User: The target is a VOC domain-containing protein: MERVVGIGGYFLRASDPAALGAWYRDCLGLDADENGLWQPGAGPTVFAAFESGTDYFGSRTQQTMLNFRVRDLDAMLAQLRAVGADVADETQDMDGVGRFGWVTDPEGNRVELWQPA

The starting minibinder is: SSEEQIERMIEELFAKYARLTERARQLNPEPREEFNEELSSVMLLVKIQFHESKAHPPEQTIEALRRIREALERLREMLREMFREQRQQ

Predicted starting complex, target first:
Amino acid sequence: MERVVGIGGYFLRASDPAALGAWYRDCLGLDADENGLWQPGAGPTVFAAFESGTDYFGSRTQQTMLNFRVRDLDAMLAQLRAVGADVADETQDMDGVGRFGWVTDPEGNRVELWQPA
Amino acid sequence: SSEEQIERMIEELFAKYARLTERARQLNPEPREEFNEELSSVMLLVKIQFHESKAHPPEQTIEALRRIREALERLREMLREMFREQRQQ
């Protein structure tokens, strides 16, 4: 049986795709090159489905949510706030899992930031 | 009750996590980092179960927690092997 072997790309809708790409690069440090090639850090990726009624992705119209690992959540949230990004006031600490925060990109997509325990 | 069983299973998972992280601190930093990344990803599944358990029959949550427990057991075996390899240096 043939099978997928990994995620080859993440694609987002945007009214201005170049501006959205720059936001991810400049605000989250997603260092993709001019062609969009990005070398993420190692480690497994969690793939999971949530019930259609979930509000975990913020808007119920958002169909997927990216979760990015960060080394220092407080530093990441502080720099996001400093550039005026839409950072949620809430964070979540879950002992044994890590710390979580959320930011909304310029297109209204909620993004989860995770500092593993 | 099913809720009590789920709570006990989650407590057991965090106890296993705590033991694994304590043991992993004794590895060489490089192998420890890879192990921690896999362990963290498995533990993120526990958070997902917290968010989704109310939307599912309890039996589905229990089965998911059993699979997470098996994943932690596999990580425990990986950790034992990493210690064997470190001793061979």

All structures and binding changes here are computed predictions, not measurements.

In helix 2, binder S41 rests on target P44 and hydrogen-bonds to its backbone. After S41->Y, does the binder bind more or less avidly?

Expert: Less avidly, the prediction suggests. The mutant has no reliable placement on the target, perhaps because a ring cannot fit so close to P44. The starting design remains the reference.

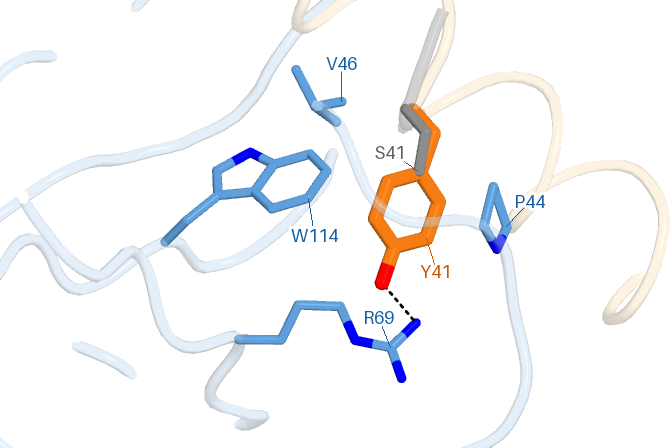
S41->Y near target P44 and V46, with the old side chain gray, the new one orange and target residues blue. Dashes in these pictures mark polar contacts in a single prediction; the text follows the consensus of the predictions, so the two can differ.

User: Binder K47, in helix 2, touches target M94 and F100, hydrogen-bonds to Y56 and forms a salt bridge with E112. Is binding better with K47->W?

Expert: No, it is predicted to be about the same, so K47 stays. Tryptophan loses the salt bridge, keeps the other contacts and adds target Q92, while binder M43 meets target V97. Extra packing may offset the lost charge pair.

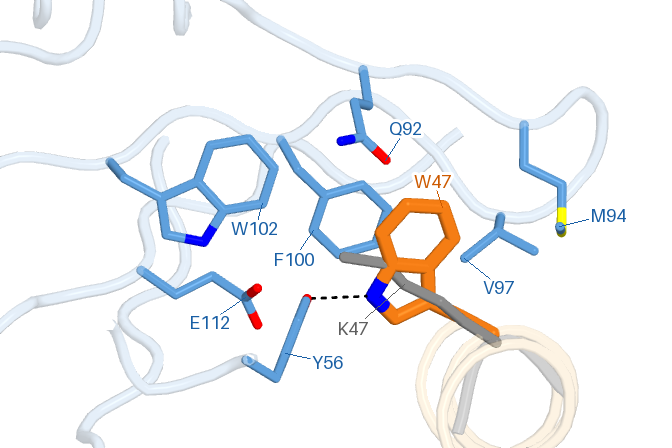
K47->W among target Y56, Q92, M94, F100 and E112.

User: Binder S40, in helix 2, lies against target W114. I'm deciding whether to order S40->L. Does it bind better or worse than the reference?

Expert: Worse; predicted binding drops. No dependable bound structure emerges, so it is only an inference that leucine crowds the target's tryptophan.

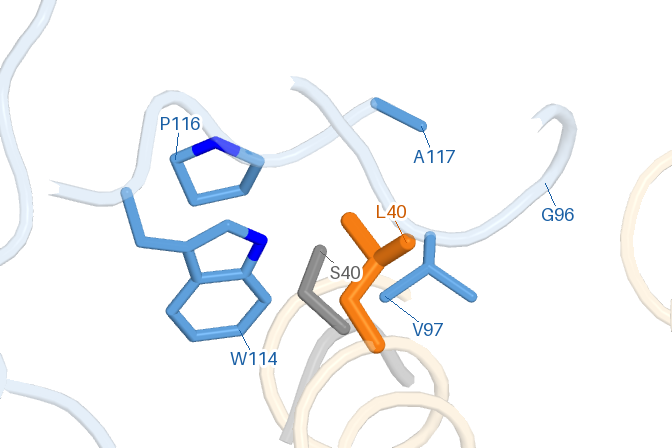
S40->L beside target W114, P116 and A117.

User: Back at binder S41, on target P44, tell me whether S41->L gains or loses affinity.

Expert: It loses predicted affinity, and its position on the target is uncertain. Leucine is branched and much larger than serine, so lack of room could explain both this result and tyrosine's.

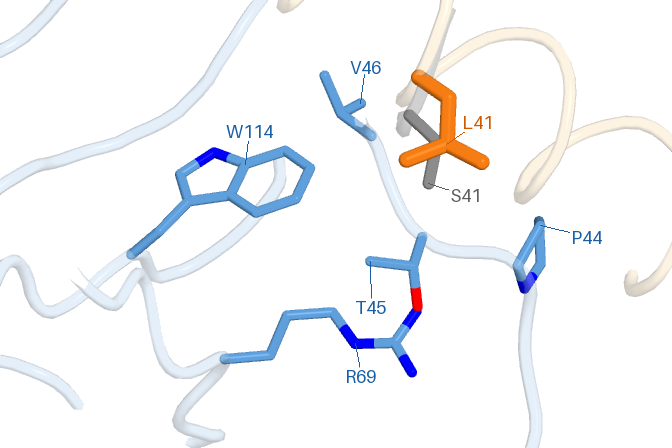
S41->L near target P44, T45 and V46.

User: Binder A55, at the end of helix 2, touches target E51. After A55->Y, is binding more or less avid?

Expert: More avid, according to the prediction, and this mutant becomes the reference. Tyrosine spreads across target E51, G53 and T54 and hydrogen-bonds to the D55 backbone. Binder H51 and E52 also gain hydrogen bonds, to target D55 and T54 respectively. The ring probably helps by covering a stretch of loop beyond alanine's reach.

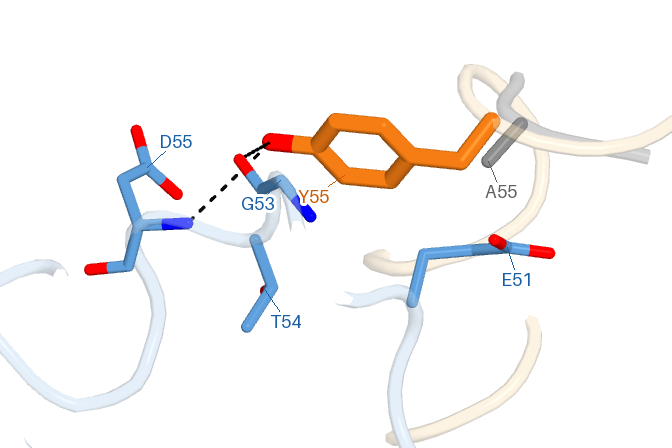
A55->Y alongside target E51, G53, T54 and D55.

User: In helix 1, binder Y17 sits on target G96. Does the binder do better with Y17->L?

Expert: No, predicted binding is far worse, and Y17 stays. The complex cannot be modelled with confidence. Glycine leaves the target's backbone exposed, which may suit a flat or polar group better than a branched hydrocarbon.

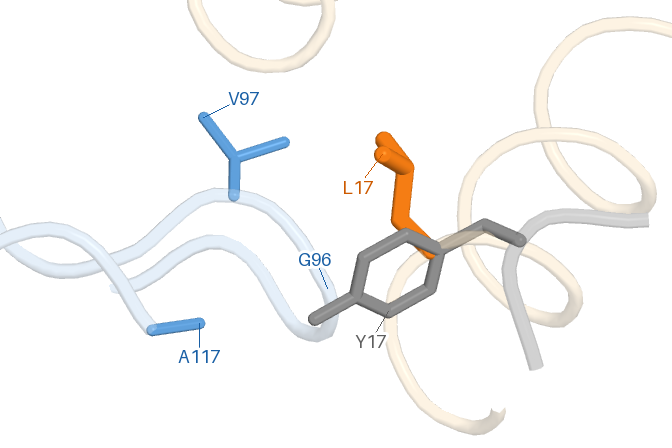
Y17->L near target G96, V97 and A117.

User: Binder E52, in helix 2, contacts target F50 and hydrogen-bonds to T54 and the E51 backbone. If I order E52->W, should I expect better or worse binding?

Expert: Far worse; predicted binding drops sharply. There is no trustworthy pose to inspect, but tryptophan probably cannot reproduce glutamate's hydrogen bonds and may crowd the target loop.

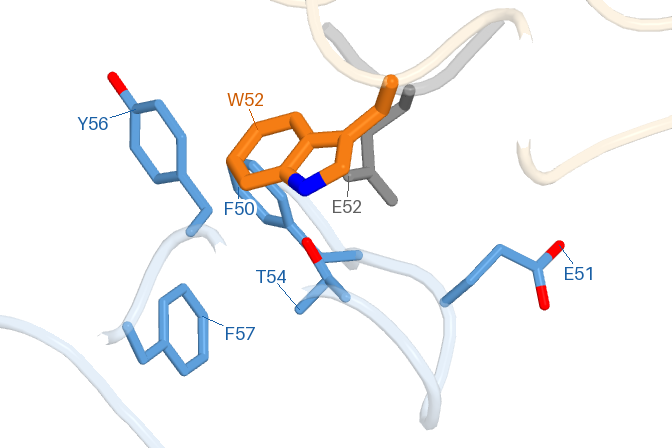
E52->W laid onto the earlier design's pose, near target F50, E51 and T54.

User: Binder T21, in helix 1, makes no consistent contact with the target. Tell me whether T21->R gains or loses affinity.

Expert: It gains predicted affinity and joins A55->Y in the reference. Arginine hydrogen-bonds to the backbone of target A117, the last residue of the chain shown. Its length apparently spans a gap that threonine cannot.

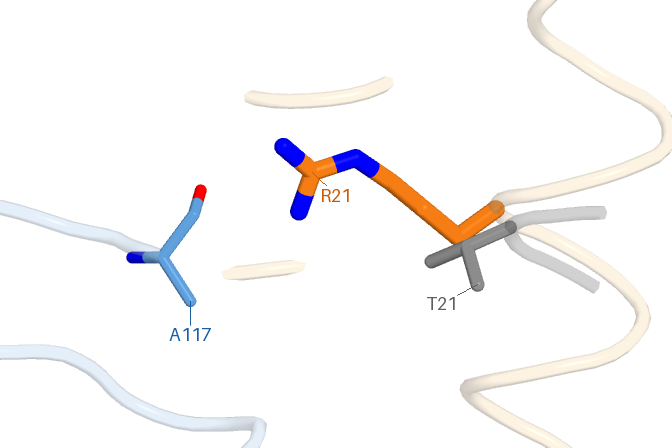
T21->R with target A117.

User: Binder K54, in helix 2, only grazes target D55. After K54->R, does the binder hold on more or less avidly?

Expert: Apparently neither; modelled binding looks unchanged, and K54 stays. Arginine finds no lasting partner, so a nearby acidic residue does not guarantee a salt bridge.

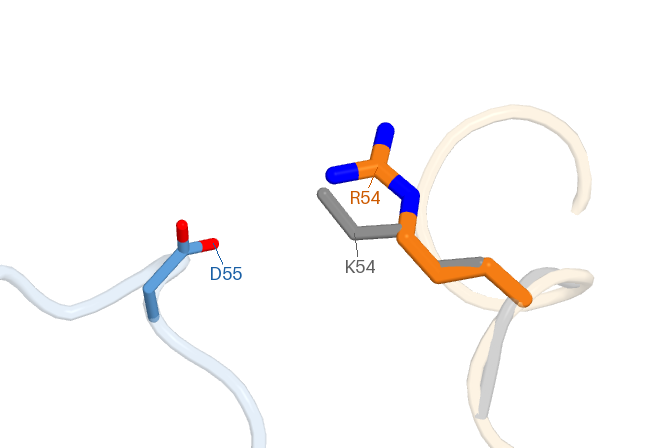
K54->R with target D55.

User: Binder K47 now lies against target M94, V97 and F100, still bonding to Y56 and E112. Is binding better with K47->H?

Expert: No, it is predicted to be worse. Histidine keeps the packing and the Y56 bond but loses the salt bridge. Tryptophan gives that up without cost in the starting design, so other shifts may matter here. Binder H51, E52 and Y55 lose hydrogen bonds to target T54 and D55, and binder E52 approaches the like-charged target E51. New contacts from binder F50 to target M94 and binder H51 to target Q92 seem not to compensate.

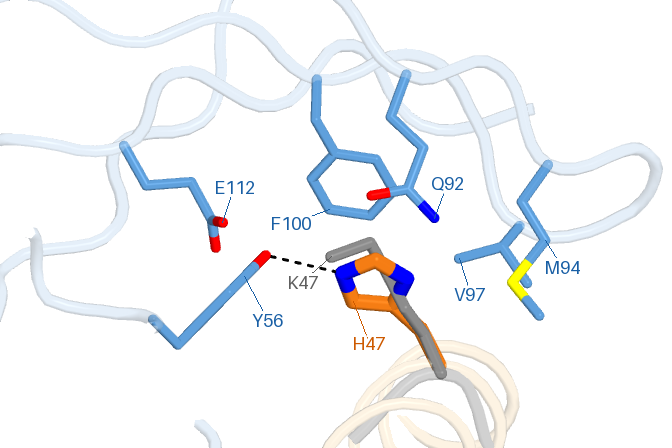
K47->H among target Y56, M94, V97, F100 and E112.

User: I'm considering S40->R, at the binder serine touching target W114. Does it bind better or worse than the reference?

Expert: Worse; computed binding falls. Arginine retains target W114 and adds P116, so the contacts alone do not explain the loss. Taken with leucine, it suggests that this position prefers a small residue.

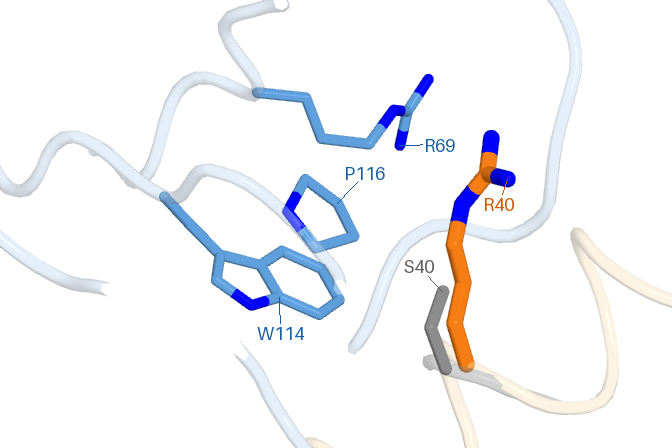
S40->R near target R69, W114 and P116.

User: Binder S41 still rests on target P44. Does S41->F gain or lose affinity?

Expert: It loses a great deal of predicted affinity, with no convincing bound arrangement. Phenylalanine follows tyrosine and leucine, strengthening the inference that space here is tight.

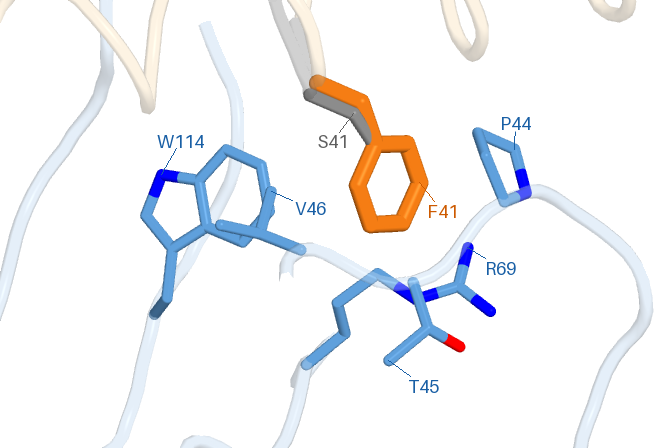
S41->F near target P44, V46 and W114.

User: At that same contact with target P44, does S41->T make the binder more or less avid?

Expert: Neither, it seems; predicted binding holds level, and S41 stays. Threonine keeps the P44 contact, while binder L45 gains target V46 and binder E37 leaves target G43. One extra methyl group appears to fit where larger additions do not.

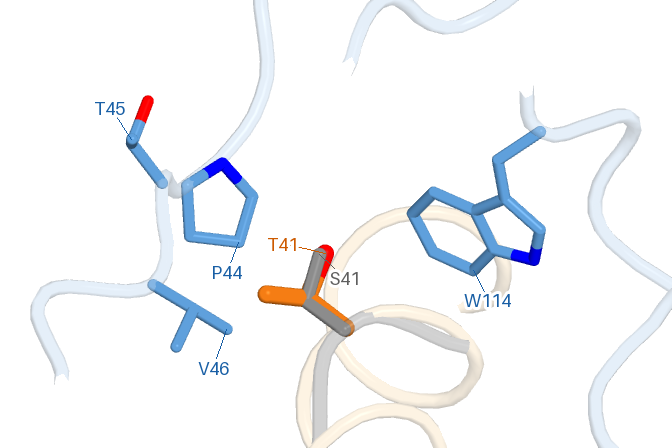
S41->T beside target P44, T45 and V46.

User: Binder E37, in helix 2, touches target G43 in the reference. Does the binder bind better with E37->L?

Expert: Yes, better in the prediction, so the mutation is carried forward. Leucine settles against target R69 and P116, plausibly suiting the proline ring and arginine's hydrocarbon stem. Binder S40 gains a hydrogen bond to the target A117 backbone, and binder L44 reaches target V97. In exchange, binder F14 leaves target G96, and binder Y55 loses its bond to the target D55 backbone.

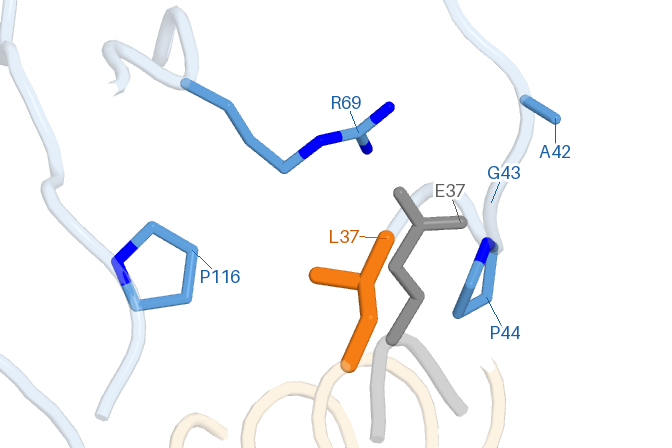
E37->L near target G43, P44, R69 and P116.

User: Binder M43, in helix 2, leans on target V97. Before I order M43->V, does it bind better or worse than the reference?

Expert: Much worse; predicted binding falls steeply. Valine still touches V97, but binder S40 loses its bond to target A117, while binder Y17 gains one to the target G96 backbone. These changes hardly explain so large a drop. Valine's shorter reach and lower preference for helices may contribute.

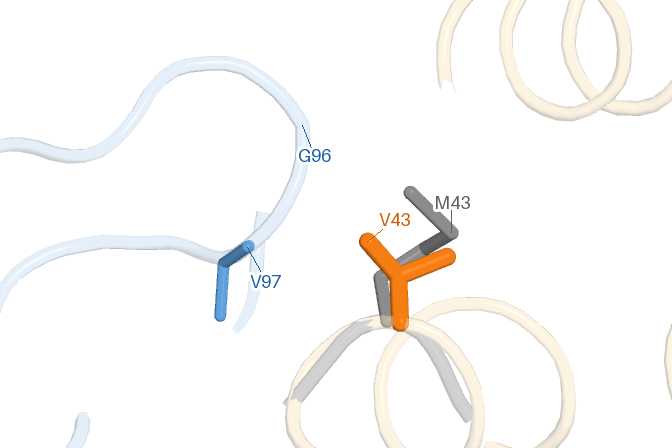
M43->V beside target G96 and V97.

User: Binder Y17 touches target G96, while binder F50, in helix 2, currently has no stable target contact. Tell me whether Y17->Q + F50->M gains or loses affinity.

Expert: It gains greatly in predicted affinity, and both mutations enter the reference. Q17 stays on target G96, and M50 meets target M94. Binder R21 adds a hydrogen bond to the target G96 backbone and nestles against A117, while binder Y55 recovers its bond to the target D55 backbone. Polar glutamine may suit exposed backbone better than leucine does, and flexible methionine may adapt to M94. Neither mutation appears alone, so the credit belongs to the pair.

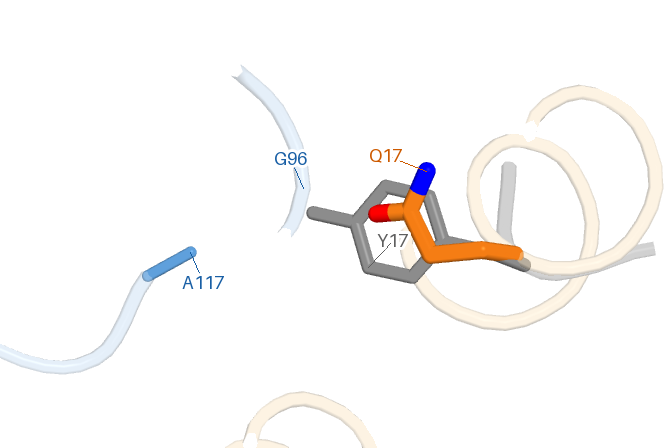
Y17->Q near target G96 and A117.

User: Binder Y55 covers target E51, G53 and T54 and hydrogen-bonds to both the backbone and side chain of D55. After Y55->N, is binding more or less avid?

Expert: Apparently neither; predicted binding is about the same, so Y55 stays. Asparagine keeps only the contact with target E51, which leaves the result unexplained. The mutations adopted since A55->Y may make the interface less dependent on this ring.

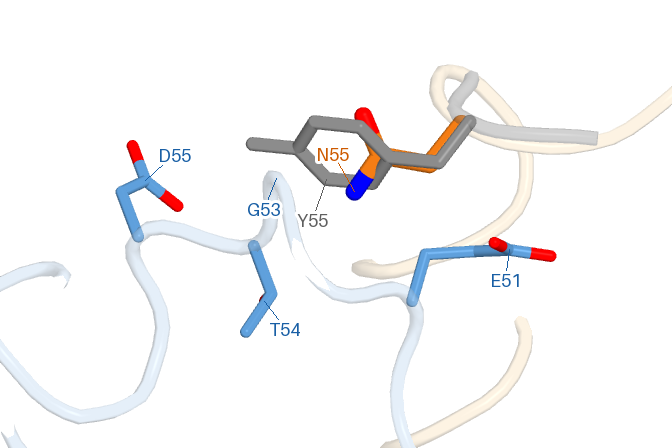
Y55->N alongside target E51, G53, T54 and D55.

User: Which design comes out best overall?

Expert: The one carrying Y17->Q + T21->R + E37->L + F50->M + A55->Y. It is predicted to bind far better than the start, with a confidently modelled interface.

Its sequence is: SSEEQIERMIEELFAKQARLRERARQLNPEPREEFNLELSSVMLLVKIQMHESKYHPPEQTIEALRRIREALERLREMLREMFREQRQQ

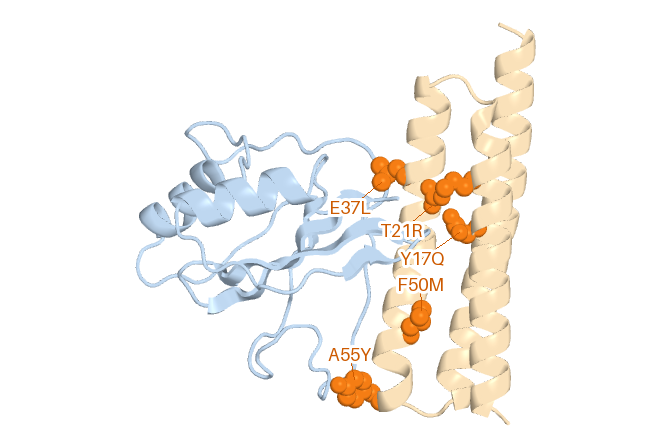
The whole final complex, with the target pale blue, the binder pale orange and side chains that differ from the start as orange spheres.

User: What does this target want from a binder?

Expert: The predictions favor a helix that lays hydrophobic side chains across the target's strands and neighboring loops. Binder L37 meets target P44, R69 and P116, binder M43 meets target V97, and binder M50 meets target M94. Binder F14, L44, L45 and I48 fill out this surface, though no mutant probes them. At binder position 47, lysine or tryptophan can both pack and hydrogen-bond to target Y56.

Around that core, they favor polar groups that reach exposed backbone. Binder R21 bonds to target G96 and A117, beside Q17, which is favored together with M50. Binder H51, E52 and Y55 hold the target loop from E51 to D55, although asparagine serves about as well at binder position 55 in the final design.

They also favor small residues facing target W114 and P44: serine at binder position 40, and serine or threonine at 41. The changes to avoid, on these predictions, are bulky side chains at either position, leucine at 17, valine at 43, histidine at 47 and tryptophan at 52.